# Swap by swap through a minibinder interface

The target was a response regulator receiver protein from Cyanothece sp.

Target sequence: MKALIVDQCLLLGTLLSRDLQDLGIGAIAVDTIARAKTEILRSKPDVLITDLFFKDGDFLEFASYRELFPIILLTIHHDSIGSDELKKGVDTCLHKSVNPIPLLVVAEKLVERRRAATLCRPILSGKI

Starting minibinder: MTKNEEYKFLRKYLRNSKLYELAEKLAKEAKNMSAEEVLEKYADLPPEEQKYAKIFLKTFKEIQ

Every structure and outcome here was computed, with nothing measured at the bench.

## Helix 2, the helix 1 arginines and the C-terminal end

The first design swapped Glu21→Met in binder helix 2, where the glutamate had rested against target Ile76. It was flagged for a predicted affinity gain and became the running best. Met21 found no steady partner, but binder Glu24 picked up target Leu12 and was no longer near target Asp51. Less repulsion between those two acids may have helped.

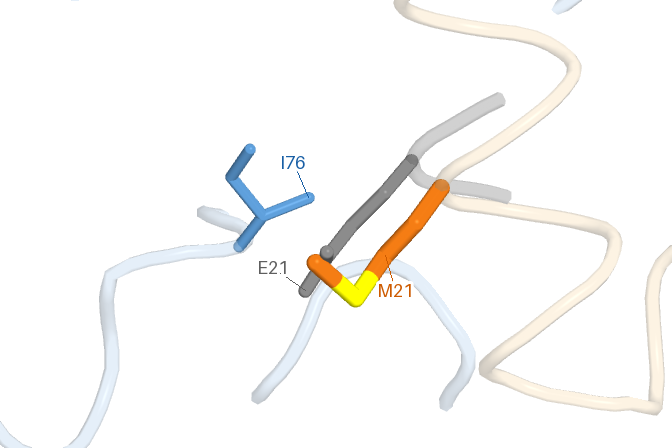
Glu21→Met beside target Ile76, with the old side chain gray, the new one orange and target residues blue. In every panel, a dashed line is a polar contact in that particular model; a bond that most other predictions lack is treated as absent in the text.

Next came Arg15→Leu/Phe56→Val. Arg15, in helix 1, had paired with target Asp19 and touched Pro100, while Phe56, in helix 4, had covered target Leu11 and Leu12. The pair was expected to weaken binding sharply and was dropped. The binder could not be placed reliably on the target. The lost charge, the smaller hydrophobic side chain or both could have been responsible.

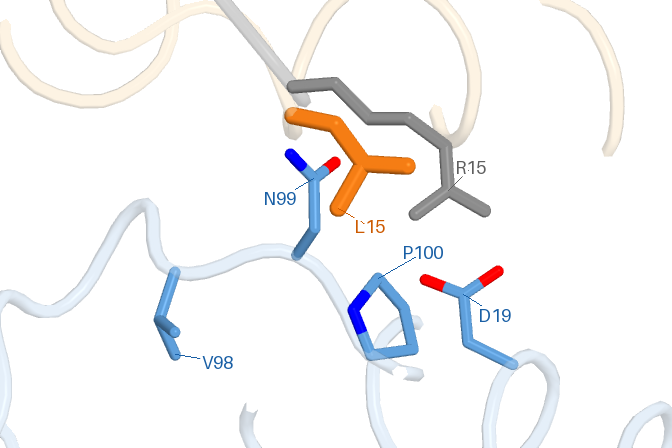
Arg15→Leu laid onto the earlier design's pose, with target Asp19, Val98, Asn99 and Pro100.

Gln64→Arg changed the binder's last residue, which had only grazed target Leu10. The predicted interface was far worse than that of the running best, so Gln64 stayed. Arg64 formed a salt bridge with target Asp31 but also approached target Arg35, and that repulsion may have outweighed the gain. Elsewhere, binder Arg15 gained target Asn99, and binder Glu24 lost target Leu12.

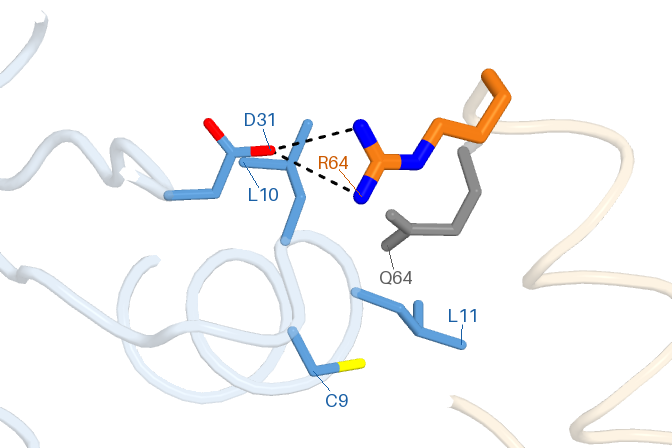
Gln64→Arg with target Cys9, Leu10, Leu11 and Asp31.

Lys31→Ser shortened a helix 2 residue that had brushed target Gln8. With this swap included, the binder was predicted to underperform the running best, and it was set aside. Ser31 made no lasting contact, but so small a change does not really explain the loss.

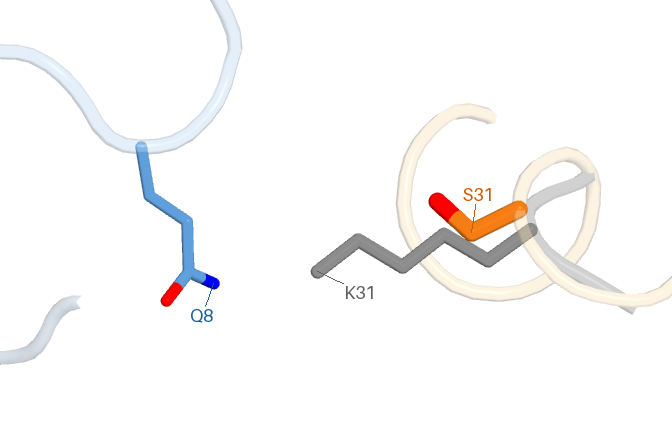
Lys31→Ser near target Gln8.

Arg11→Glu/Phe56→Leu altered the ring over target Leu11 and Leu12 along with a helix 1 arginine. Arg11 had lain against target Leu15, Arg18 and Asp19, forming salt bridges with Asp19 and Asp22. The variant was modelled as much less able to bind and was discarded. No dependable pose emerged. A glutamate facing two aspartates would plausibly be repelled, though its effect could not be separated from that of Leu56.

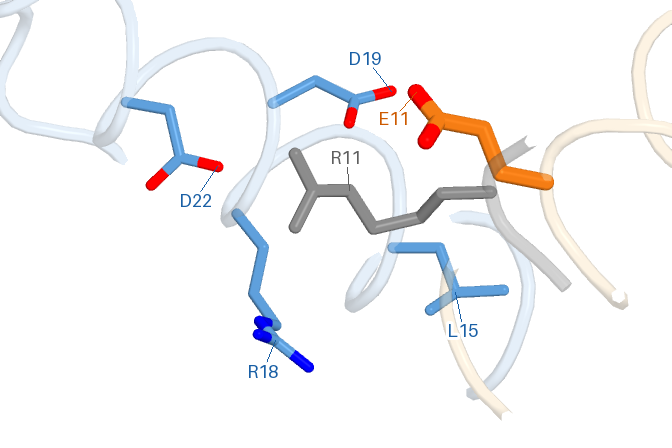
Arg11→Glu with target Leu15, Arg18, Asp19 and Asp22.

Glu24→Gln neutralized a helix 2 residue that had touched target Leu12 and formed a salt bridge with target Lys96. This was flagged for a large predicted affinity loss, and Glu24 stayed. Gln24 kept Leu12 but lost Lys96, and binder Ile63 lost target Thr14. Since glutamine is nearly the same size as glutamate, the charge was probably what mattered.

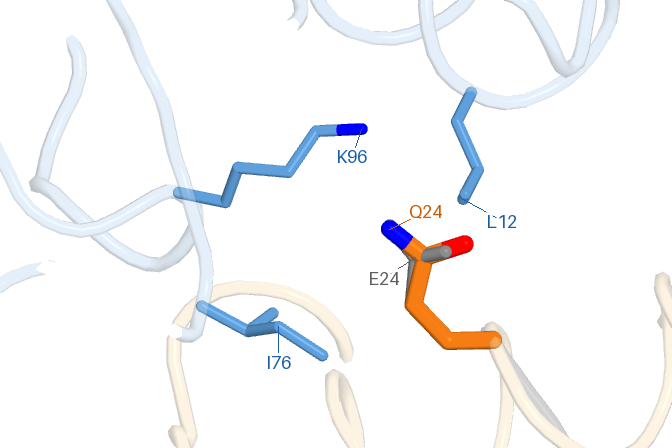
Glu24→Gln with target Leu12, Ile76 and Lys96.

Phe60→His replaced a helix 4 ring that had leaned on target Cys9. It was expected to improve binding and joined Met21 in the running best. His60 only skimmed target Cys9 and Leu11, while binder Arg15 gained contact with target Asn99. The site apparently did not need a large hydrophobe, although these contacts do not clearly account for the gain.

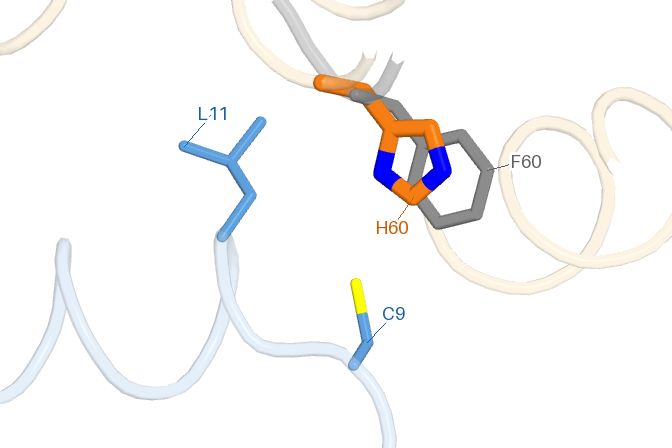
Phe60→His beside target Cys9 and Leu11.

## The target's leucine patch and its charged border

Leu14→Ala/Phe56→Leu trimmed two hydrophobes: Leu14 in helix 1 had met target Leu12 and Leu15, and Phe56 had met target Leu11 and Leu12. The computed interface fell far below that of the running best, and neither swap was kept. There was no trustworthy bound structure. Thinner coverage of the leucine patch was a likely cause, with each swap's share unknown.

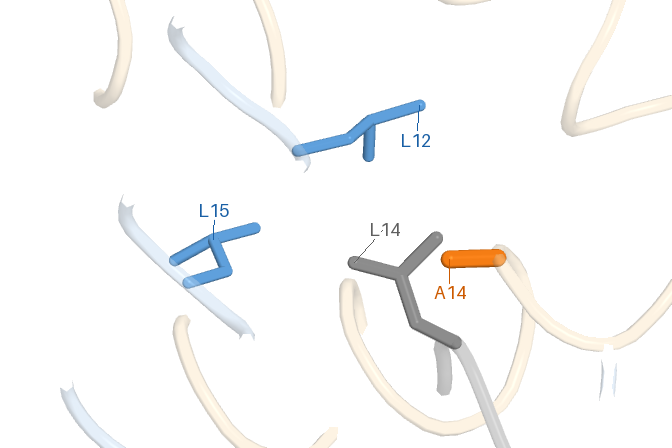
Leu14→Ala with target Leu12 and Leu15.

Arg11→His/Arg15→Leu replaced both helix 1 arginines. Arg11 had bridged target Asp19 and Asp22 and lain along Leu15 and Arg18, while Arg15 had touched target Asn99. With both swaps present, the binder was predicted to trail the running best badly, so the arginines stayed. Its position on the target became uncertain. Phe56 was intact this time, suggesting that at least one arginine mattered in its own right, perhaps by complementing the aspartates.

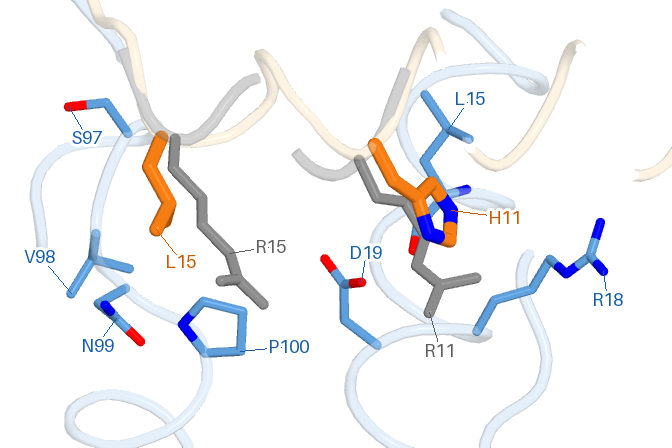
Arg11→His/Arg15→Leu with target residues including Leu15, Arg18, Asp19 and Asn99.

In Tyr7→Glu/Glu24→Val, the helix 1 tyrosine had spanned target Leu11, Leu15 and Arg18, and Glu24 had paired with target Lys96. The variant was computed to be less able to bind and was not kept. Glu7 lost Leu11, retained the other two contacts and formed a salt bridge with Arg18. Val24 merely grazed target Leu12. Given the earlier Gln24 result, the missing Lys96 bridge was the likelier cause.

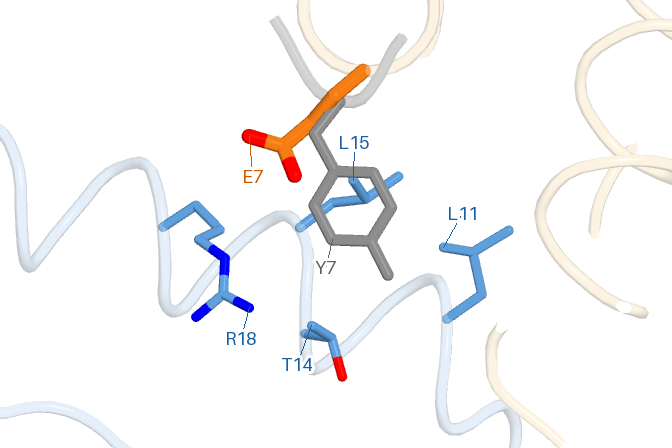
Tyr7→Glu with target Leu11, Thr14, Leu15 and Arg18.

Asn4→Glu/Met21→Glu changed a helix 1 asparagine that had hydrogen-bonded to target Arg18, plus the methionine, which by then rested on target Ile76. The pair was flagged as making little predicted difference to affinity, and the running best stood. Glu4 formed a salt bridge with Arg18, while Glu21 lightly touched target Ile76 and His95. The new bridge may have offset the cost of undoing Met21, or both effects may have been small.

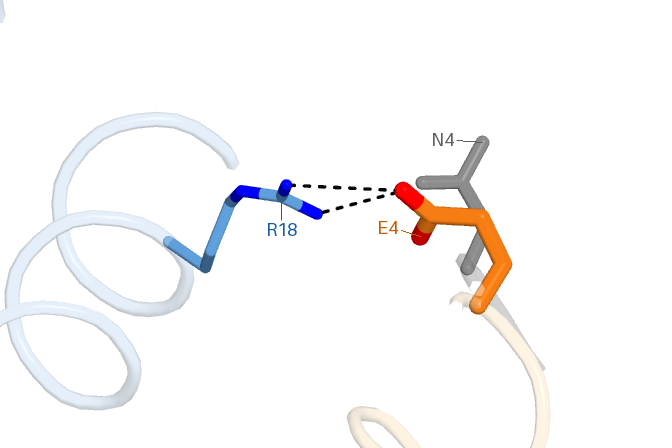
Asn4→Glu beside target Arg18.

Phe56→Met changed only the ring covering target Leu11 and Leu12. It was expected to weaken binding severely and was dropped. No reliable complex was obtained. Methionine is hydrophobic but flexible, so the leucines probably favored a broad, rigid ring. That would also fit the designs carrying Val56 or Leu56, and it means their companion swaps need not have caused those losses.

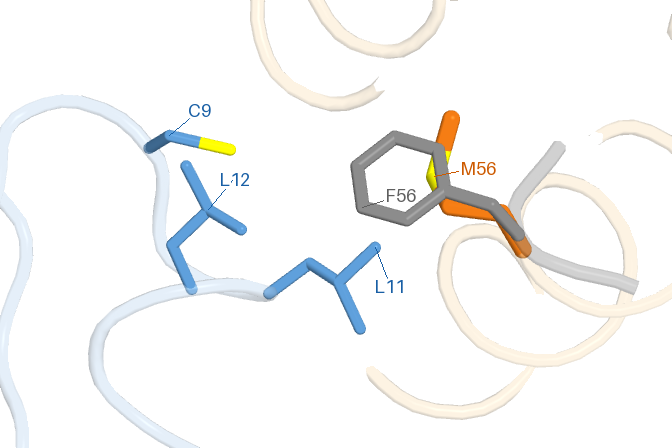
Phe56→Met with target Cys9, Leu11 and Leu12.

Tyr7→Glu/Thr59→His revisited the tyrosine on target Leu11, Leu15 and Arg18, together with a helix 4 threonine that had touched target Leu11. The predicted interface was better than that of the running best, and both swaps were carried forward. Glu7 again contacted Leu15 and formed a salt bridge with Arg18, and His59 stayed against Leu11. The charge pair or the larger ring could have helped, but neither was tried alone.

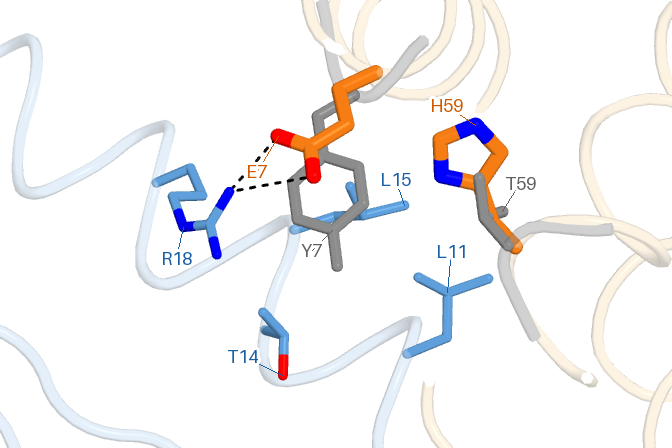
Tyr7→Glu/Thr59→His with target Leu11, Thr14, Leu15 and Arg18.

Leu10→Tyr enlarged a binder helix 1 residue that had sat against target Leu15. With it included, the binder was predicted to fall far short of the running best, so the leucine stayed. No convincing docked arrangement appeared. The space may have been too tight or too nonpolar for a ring bearing a hydroxyl.

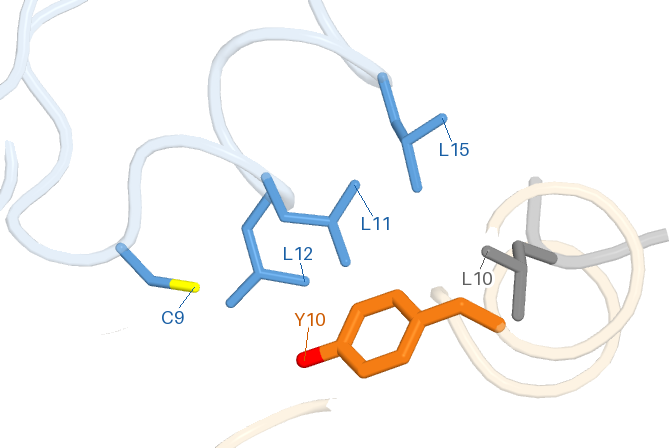
Leu10→Tyr with target Cys9, Leu11, Leu12 and Leu15.

## Position 7 and the face of helix 2

In Glu7→Phe/Ser17→Pro, Glu7 had touched target Leu15 and paired with Arg18, and Ser17, at the start of helix 2, had brushed target His95 and Ser97. The variant was modelled as better able to bind and became the running best. Phe7 covered target Leu11 and Leu15, Pro17 settled on Ser97, and binder Glu24 gained packing against target Leu12 and Lys96. Hydrophobic burial may have repaid the lost salt bridge, and proline can steady a helix's first turn, but the gain belonged to the pair.

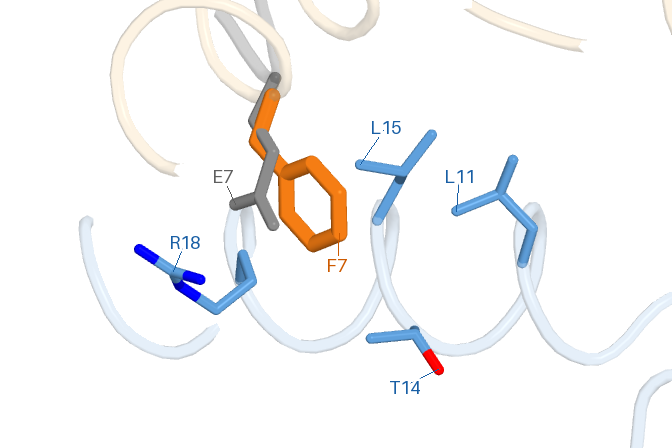
Glu7→Phe with target Leu11, Thr14, Leu15 and Arg18.

Glu24→Val was then tried alone, with the glutamate touching target Leu12 and Ile76 and bridging to Lys96. It was flagged for a large predicted affinity loss and discarded. Val24 retained only Ile76. As with glutamine, losing the negative charge beside Lys96 was the likely reason.

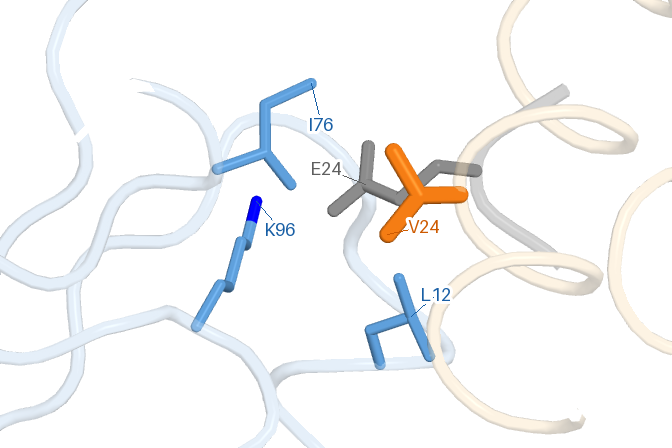
Glu24→Val with target Leu12, Ile76 and Lys96.

Ala27→Val added bulk to a helix 2 residue that had scarcely reached target Cys9. It was expected to leave binding about as it was, and Ala27 stayed. Val27 did pack against Cys9, but the extra contact apparently added little.

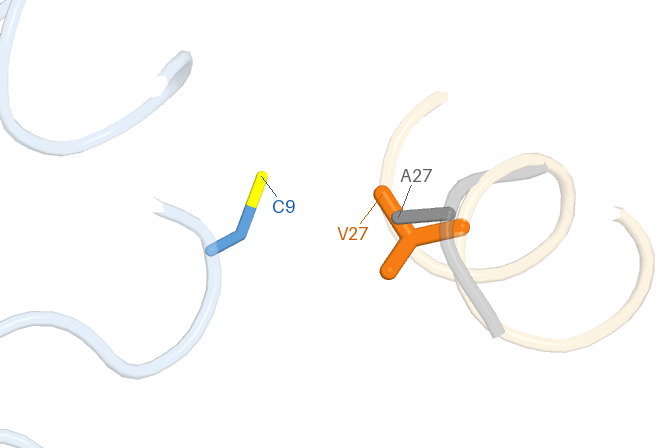
Ala27→Val beside target Cys9.

## The whole interface

The best design overall carried Tyr7→Phe/Ser17→Pro/Glu21→Met/Thr59→His/Phe60→His. It was predicted to bind far better than the start, with a confidently modelled interface.

Final sequence: MTKNEEFKFLRKYLRNPKLYMLAEKLAKEAKNMSAEEVLEKYADLPPEEQKYAKIFLKHHKEIQ

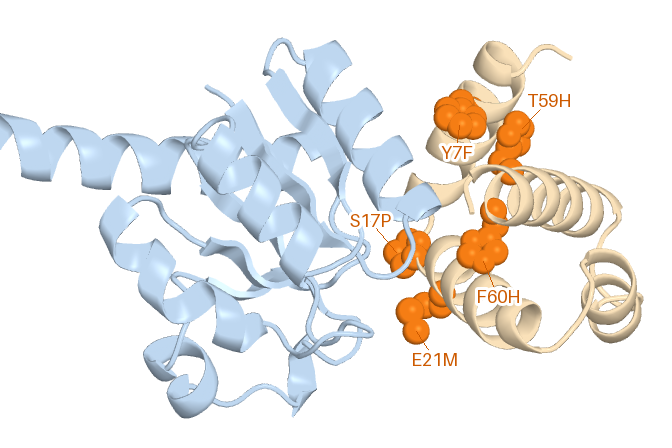
The final complex, with the target pale blue, the binder pale orange and side chains that differ from the start as orange spheres.

The predictions favored a hydrophobic center over target Leu11, Leu12 and Leu15. Single swaps supported an aromatic ring at binder position 56 and leucine over tyrosine at position 10. Binder Leu14 and Phe7 covered the same patch, though they were only changed in pairs, and position 7 also accepted a glutamate facing target Arg18. Binder Tyr20 and Ile63 extended the interface but were never varied.

Around that center, the predictions favored complementary charges: an acid at binder position 24 for target Lys96, and arginines at 11 and 15 toward target Asp19 and Asp22. The binder's edges were more permissive, favoring Met21 and His60 and accommodating Pro17, His59 and either alanine or valine at 27. The swaps to avoid in the binder were replacing Phe56 with a nonaromatic side chain, putting tyrosine at 10, neutralizing Glu24, removing both arginines, shortening Lys31 to serine, and placing an arginine at 64 near target Arg35.